Interviewer: Let's start with the two proteins. What are the sequences?

Designer: The target is a rubrerythrin diiron-binding domain-containing protein from Bacteria; the sequence may be one domain of it.
Target sequence: MHISKEDMKILLKSQQGELDVVLMYKALADVVKDKEDRETFKKLAAEEGHHAAVFHKLTQVNLKPKKKLAIIMPMLYKILGKKRLYPKIAEGEYKAGQNYGPVAEKFPEIESVKNDEIRHGDMVKGLL
The binder is a nanobody, a single antibody domain that binds mainly through three loops, CDR1 to CDR3.
Starting binder sequence: EVQLVESGGGLVQAGGSLRLSCVASGITLSDAVMAWYRQPPGNERDWVATIYLTYTFYADSVKGRFTVSRDNAKNTLYLQMNSLEPEDTATYYCWDILDNIWGQGTLVTVSS

Predicted starting complex, target first:
């Protein structure tokens, strides 16, 4: 399948974001006090890992996660608490879904990923 | 040194079963986000399954027939393949997604 330069740019950025968020959710799961929150973040890490694999199928490019979110977000949890942090995480998930729109129209496997990002935002907000 | 080594491939008749193994060294599979991929002859690698902790995901084409699992004590990932079809013929790879480490693959041939 031939993928346009514009679509490849979106797919690669999305793949990188999914990988970074896997590390973020793993790190959050290690520090949150509530059991329900911990289990939810473990599940989110697993689902984002699956999303990274879906993007990789299309890009065929091997990327590695960046550690910034995994370092910063646990610190913000301890400083701000869940009431202030989780809405910001949820908005990040909704924005990711919006960003996937153009490629989801062209690549059916991304439609499921896009819908999952909305559900992920709702899952995080649901912990409040 | 980090290595993933697949085994268990072979020739099987349609409707049969096989269990693939992926033995890891240099990493701990219990904390890894792992996938199985397959590459049919003359085609690109295609996603089969993903596992992290107790969470598993499957491609529609294999759902209900394939099961991914992990034995943490043996540091080994498994793919149980049941009700095999000729279109399942491929080289199967395990992949550590976050560390970007691939195994060398194991060939599965499903004859009709």
């Amino acid at each position: 399948m031939h993928i346009s330069k514009e679509d490849m740019k979106i797919l690669l950025k999305s793949q990188q974001g999914e990988l970074d968020v896997v590390l973020m959710y793993k790190a959050l799961a290690d520090v949150v006090k509530d059991k329900e929150d911990r289990e939810t973040f473990k599940k989110l890490a697993a689902e984002e890992g699956h999303h990274a694999a879906v993007f990789h199928k299309l890009t065929q490019v091997n990327l590695k996660p960046k550690k910034k979110l995994a370092i910063i977000m646990p610190m913000l949890y301890k400083i701000l608490g869940k009431k202030r942090l989780y809405p910001k995480i949820a908005e990040g998930e909704y924005k990711a879904g919006q960003n996937y729109g153009p490629v989801a129209e062209k690549f059916p496997e991304i439609e499921s990923v896009k819908n999952d990002e909305i559900r992920h935002g709702d899952m995080v907000k649901g912990l409040l | 040194e980090v290595q993933l080594v697949e085994s268990g491939g072979g020739l099987v008749q349609a409707g049969g079963s096989l269990r693939l193994s992926c033995v890891a060294s240099g990493i701990t599979l219990s904390d890894a986000v792992m996938a199985w991929y397959r590459q049919p002859p003359g085609n690109e690698r295609d996603w089969v399954a993903t596992i992290y902790l107790t969470y598993t995901f499957y491609a529609d084409s294999v759902k209900g027939r394939f099961t991914v699992s992990r034995d943490n004590a043996k540091n080994t990932l498994y793919l149980q393949m049941n009700s095999l079809e000729p279109e399942d013929t491929a080289t199967y790879y395990c992949w550590d997604i976050l560390d970007n480490i691939w195994g060398q693959g194991t060939l599965v041939t499903v004859s009709s």
Residue numbers simply count along each chain, not by an antibody scheme.

Interviewer: Where does the binder sit, and how is all this known?

Designer: The structures and the binding effects alike are computed, the latter from a model's own scoring of the interface; nothing here is measured. In the modelled complex, the binder covers target helices rich in lysine, including K26, K42, K43 and K57, along with A46, E47, H50 and H56, and a loop from Q60 to P65. From the binder, D31 in CDR1 and D46 in the framework form salt bridges with K26 and K57. Y52, Y55 and F57 in CDR2 lie over the helices, while CDR3 brings W95 to H56, L98 to a greasy patch around V22 and L23, and N100 to N62.

Interviewer: The first candidate is Y55H, in CDR2. How does it fare?

Designer: The calculation sees no real change, so the reference stays as it is. Y55 hydrogen-bonds through its side chain to the backbone of the target's E39 and lies against K42, K43 and A46. H55 keeps only K43 and A46, and the binder's T50 loses its contact with H50. Histidine is still an aromatic ring, though a smaller one, which may be why so little is lost.

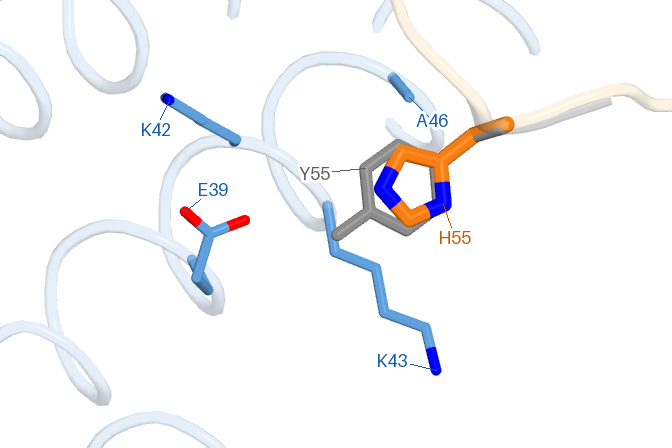
Close-up of Y55H, with the old side chain in gray, the new one in orange and the target's E39, K42, K43 and A46 in blue. Throughout, dashed lines are the polar contacts of just the one model drawn; the discussion ignores those that don't recur across predictions.

Interviewer: Next is W95K, in CDR3. What does a lysine do there?

Designer: Predicted affinity is essentially unchanged, and the substitution is not carried forward. W95 rests on the target's H56; K95 only grazes H56 and N62. A large aromatic contact disappears at no predicted cost, so this tryptophan probably contributes little here.

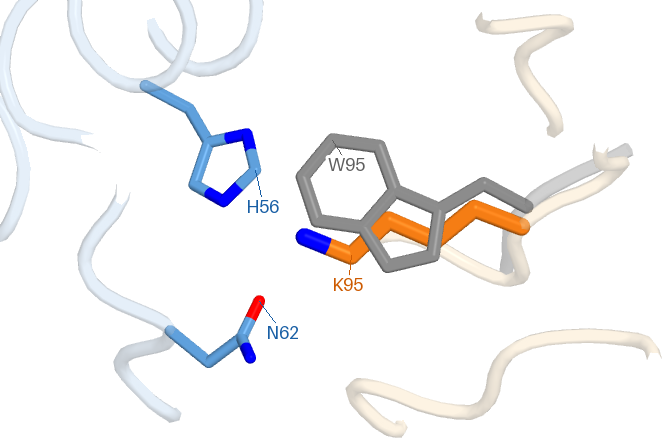
Close-up of W95K, showing the target's H56 and N62.

Interviewer: Then Y52V, back in CDR2?

Designer: It is strongly disfavored by the calculation, and Y52 stays. Y52 hydrogen-bonds to the target's K26 and covers K26, A45 and A46. With V52 the model no longer places the binder with confidence, so there are no new contacts to read. Valine has neither the ring nor the hydroxyl, and either loss could matter.

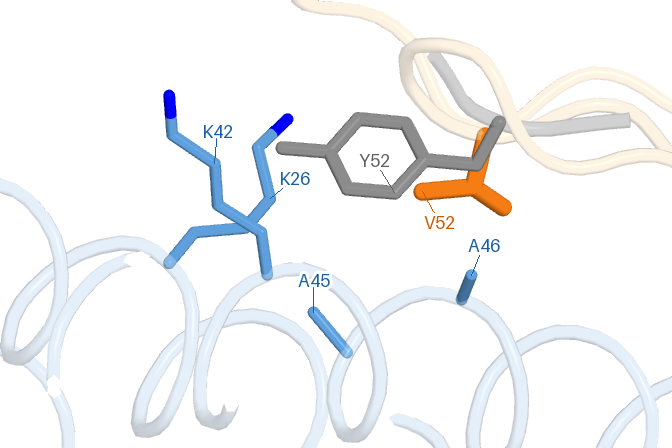
Close-up of Y52V, showing the target's K26, K42, A45 and A46.

Interviewer: What about F57K, which puts a charge at the end of CDR2?

Designer: The predicted effect is neutral, and the reference keeps F57. The phenylalanine touches the target's A46, E47 and H50, whereas K57 in the binder keeps only H50. Lysine gives up the ring but brings a positive charge to the neighborhood of the acidic E47, which may offset the loss, although no salt bridge appears.

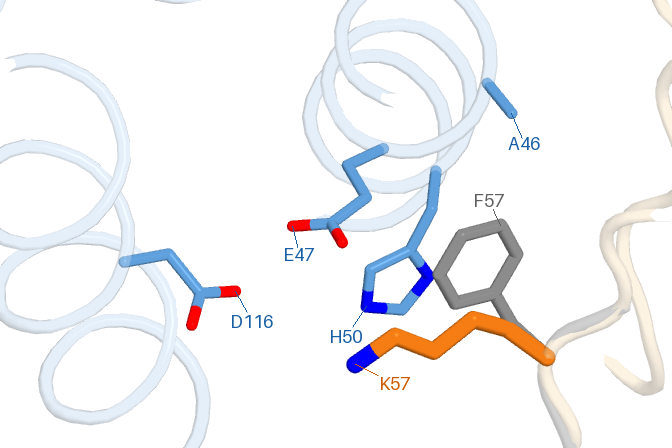
Close-up of F57K, showing the target's A46, E47, H50 and D116.

Interviewer: The next candidate, N100H, is in CDR3. How does the model take it?

Designer: Predicted binding is far weaker, so N100 remains. The asparagine sits against the target's N62, a small polar pairing. With H100 the model loses confidence in how the two proteins dock. Histidine's bulkier ring may not fit in this spot, but without a reliable pose that is only a guess.

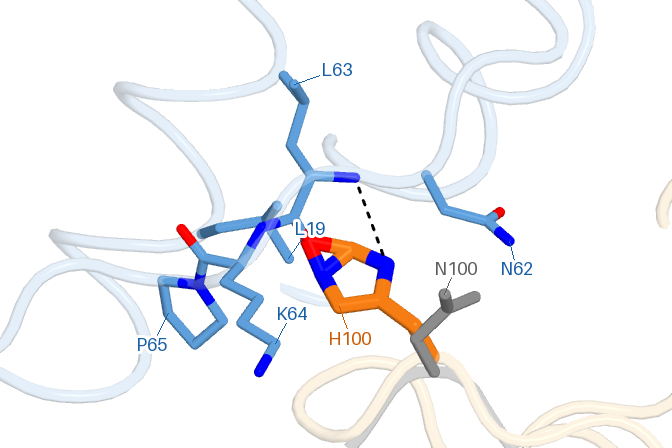
Close-up of N100H, showing the target's L19, N62, L63, K64 and P65.

Interviewer: And T50R, at the start of CDR2?

Designer: This one is expected to reduce affinity severely, and it is dropped. T50 is a small side chain touching the target's H50. Once R50 replaces it, the binder has no trustworthy placement. A long, positively charged side chain is probably too large for a space that threonine fills, and it adds charge to a surface already rich in lysine.

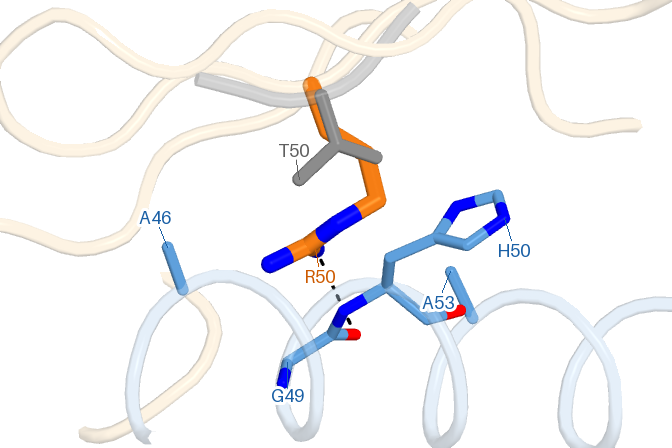
Close-up of T50R, showing the target's A46, G49, H50 and A53.

Interviewer: Position 100 comes up again with N100Q. Does glutamine behave differently from histidine?

Designer: It does: the calculation rates it level with the reference, which still keeps N100. Q100 holds on to N62, adds contact with L63 and hydrogen-bonds through its side chain to the backbone of L63. Meanwhile, T50 loses its contact with H50. Glutamine has the same amide group as asparagine on a slightly longer chain, which may be why it is tolerated.

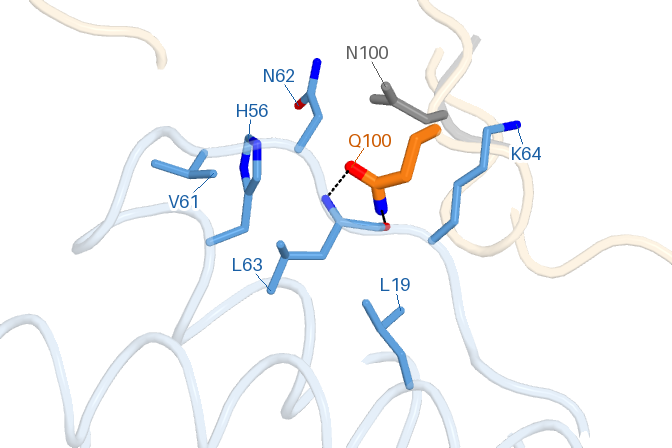
Close-up of N100Q, showing the target's L19, H56, V61, N62, L63 and K64.

Interviewer: Now I97M, in the middle of CDR3. One greasy side chain for another?

Designer: Yes, and it is favored by the calculation, by a clear margin, so M97 joins the reference. I97 makes only marginal contact with the target's L19, G49, A53 and L63. M97 sits firmly against L19, G49 and A53. Methionine's longer, flexible side chain probably reaches this nonpolar surface better.

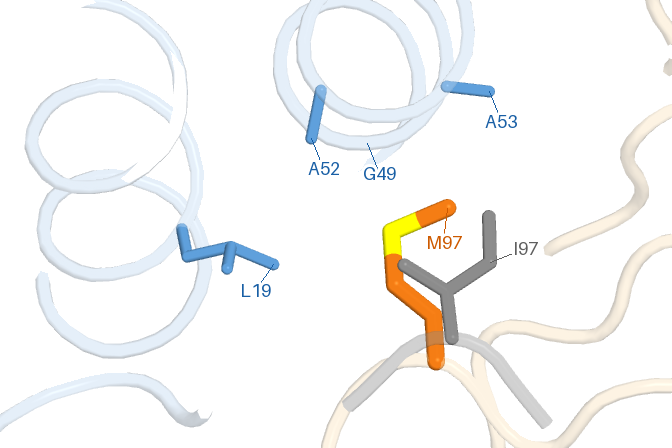
Close-up of I97M, showing the target's L19, G49, A52 and A53.

Interviewer: With M97 in place, the next candidate is Y52F. It removes just one hydroxyl. Is that noticeable?

Designer: Very: predicted binding is much weaker, and Y52 stays. F52 still covers K26, A45 and A46, exactly as the tyrosine does. What goes missing is the hydrogen bond to K26. Since the ring contacts survive, the hydroxyl is the likeliest reason for the drop, and the result with V52 is consistent with that.

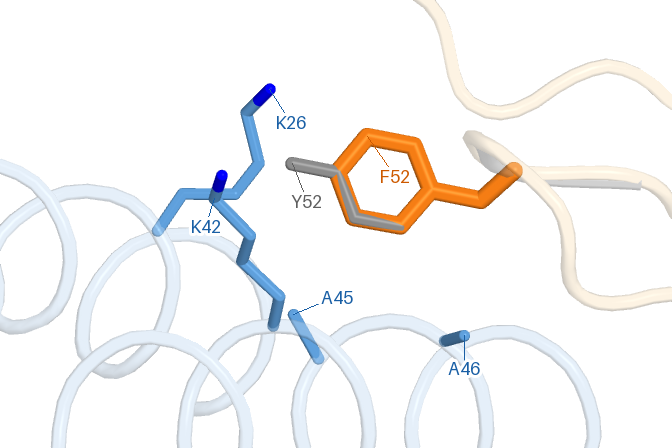
Close-up of Y52F, showing the target's K26, K42, A45 and A46.

Interviewer: Y55H returns, this time alongside M97. Same result as before?

Designer: No. This time the predicted effect is strongly negative, and Y55 is kept. The contacts don't explain it: tyrosine and histidine both touch K43 and A46 in this background, and the binder's L98 even gains contact with L23. The fair reading is that histidine at 55 is unreliable, its effect depending on the rest of the binder.

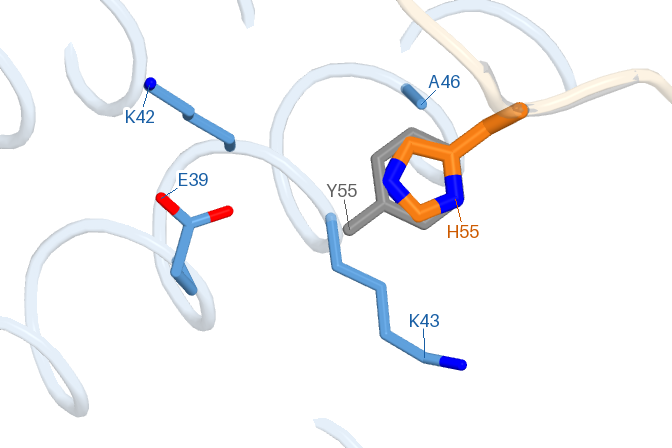
Close-up of Y55H in the binder carrying M97, showing the target's E39, K42, K43 and A46.

Interviewer: What of F57L, which swaps the ring for a branched aliphatic chain?

Designer: The calculation disfavors it heavily, so F57 stays. The phenylalanine's contacts with A46, E47 and H50 can't be compared with new ones, because the model gives no dependable pose for L57. Leucine offers neither an aromatic ring for H50 nor any polarity for E47, which may be why it fares worse than lysine did.

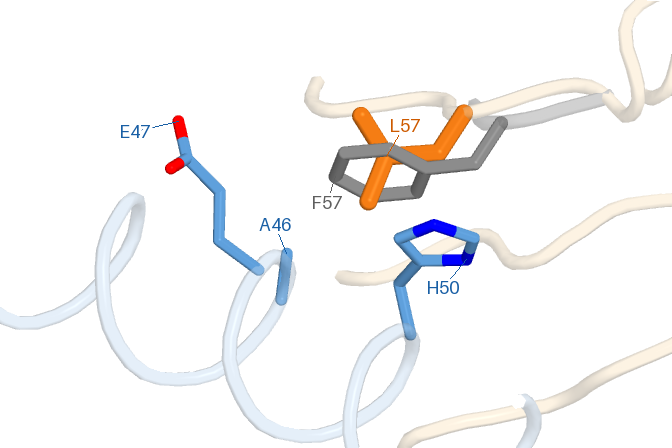
Close-up of F57L, showing the target's A46, E47 and H50.

Interviewer: Position 55 again, now with a larger ring: Y55W?

Designer: This substitution is expected to enhance affinity, and W55 enters the reference beside M97. Y55 touches K43 and A46 in this background; W55 touches both and K42 as well. Tryptophan's broad aromatic face likely covers more of the lysine side chains, whose positive charge also sits well against an aromatic ring.

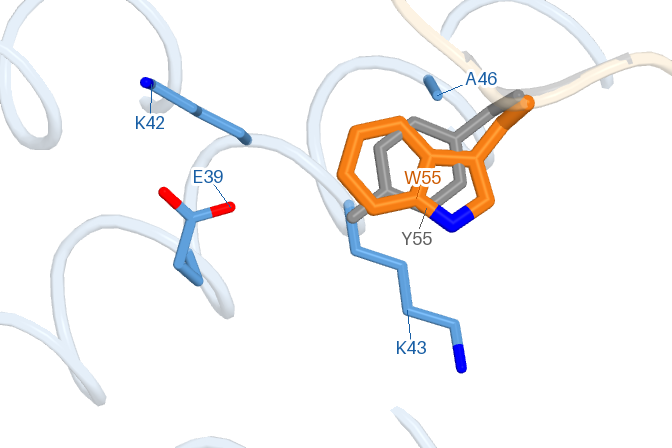
Close-up of Y55W, showing the target's E39, K42, K43 and A46.

Interviewer: Does a tryptophan also help in CDR3? The candidate is D99W.

Designer: Predicted binding is weaker, though not drastically so, and D99 is retained. Both D99 and W99 only graze the target's K64, so the contacts don't account for the loss. One possibility is that the aspartate's negative charge is mildly useful near that lysine.

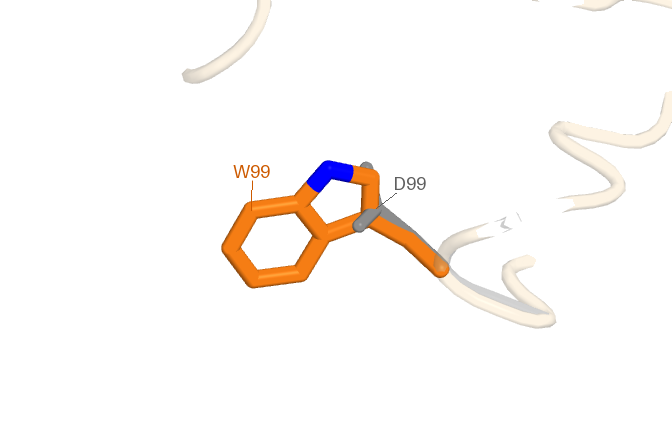
Close-up of D99W, where no target residue is close enough to be drawn.

Interviewer: Position 55 faces lysines, so W55D would set an acid against them. Is that a better match?

Designer: Not by this calculation, which puts it far below the reference; W55 stays. D55 does form a salt bridge with K43 and still touches A46, but the contact with K42 is gone, along with the broad packing on K43. Here one charge pair apparently doesn't make up for the lost aromatic surface.

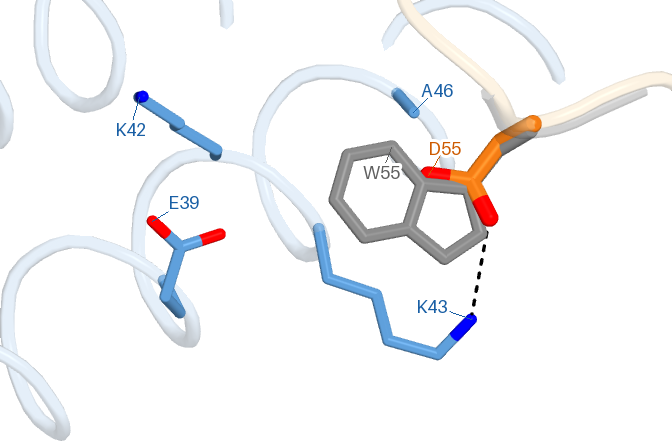
Close-up of W55D, showing the target's E39, K42, K43 and A46.

Interviewer: And F57H, at the position where lysine and leucine have been tried?

Designer: The predicted effect is positive, a clear gain, and H57 joins M97 and W55 in the reference. H57 keeps E47 and H50 while letting go of A46. Elsewhere, M97 shifts, giving up L19 and G49 and picking up A52. Histidine combines a ring with polarity, which plausibly suits a spot between an acid and another histidine better than leucine, which has neither.

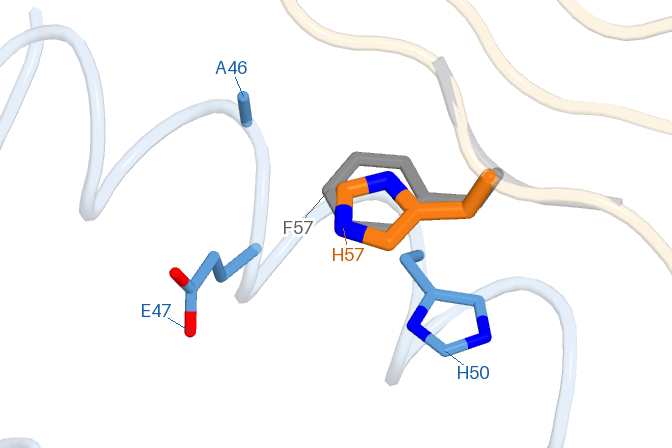
Close-up of F57H, showing the target's A46, E47 and H50.

Interviewer: Next, L98R, in CDR3. Can that position take a charge?

Designer: The model says no: affinity is expected to fall sharply, and L98 is kept. The leucine nestles against V22, K26 and P65. With R98 the docking is no longer confidently predicted. A positive charge probably sits badly among nonpolar residues and next to K26.

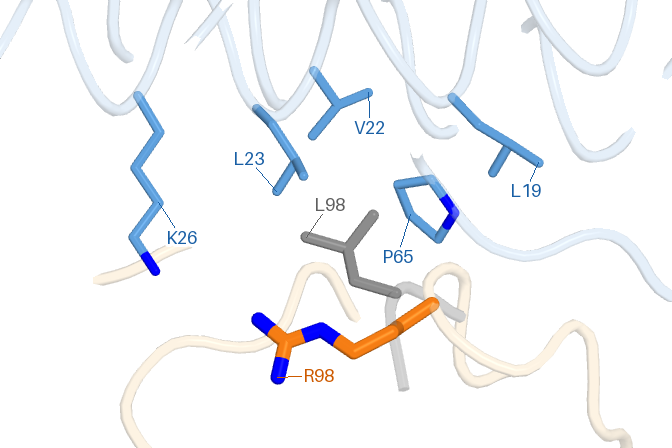
Close-up of L98R, showing the target's L19, V22, L23, K26 and P65.

Interviewer: So which design stands at the end?

Designer: The one carrying I97M/Y55W/F57H, which is predicted to bind far more strongly than the starting design, with a confidently modelled interface.
Final binder sequence: EVQLVESGGGLVQAGGSLRLSCVASGITLSDAVMAWYRQPPGNERDWVATIYLTWTHYADSVKGRFTVSRDNAKNTLYLQMNSLEPEDTATYYCWDMLDNIWGQGTLVTVSS

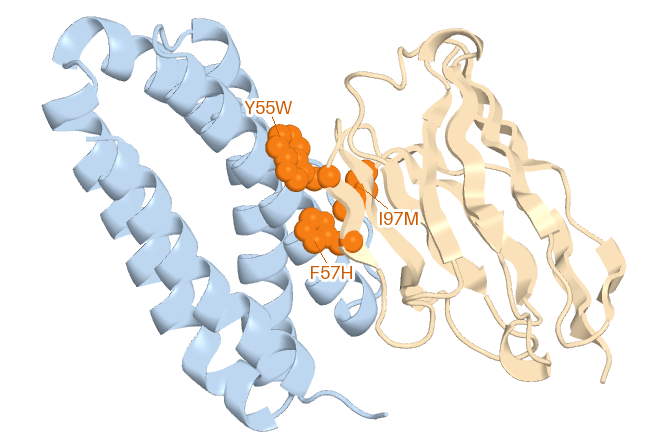
The whole final complex, with the target in pale blue, the binder in pale orange and the side chains that differ from the start as orange spheres.

Interviewer: What, then, does this target want from a binder?

Designer: The predictions favor a CDR2 that meets the lysine-rich helix with aromatic rings carrying the right polar groups. Position 52 wants tyrosine, ring and hydroxyl together, for K26. Position 55 wants a broad ring over K42 and K43: tryptophan does best, histidine is inconsistent and aspartate is poor despite its salt bridge. Position 57, by E47 and H50, favors histidine, tolerates lysine in the starting design and rejects leucine. Position 50 is best left small.

In CDR3, the predictions favor a flexible nonpolar side chain such as methionine at 97, against the helix alanines, and leucine at 98, against V22 and P65. Position 100 accepts an amide, asparagine or glutamine, near N62, but not histidine. D99 is better kept than turned into tryptophan, for reasons that remain unclear, and W95 looks replaceable, at least in the starting design. D31 and D46 keep their salt bridges with K26 and K57 in the final model; neither was varied, so their value is inferred from contacts alone.

The main thing to avoid is arginine at 50 or 98, where the modelled interface falls apart. The broader caution is that a new contact, even a salt bridge, doesn't guarantee a predicted gain if it costs well-fitted aromatic surface.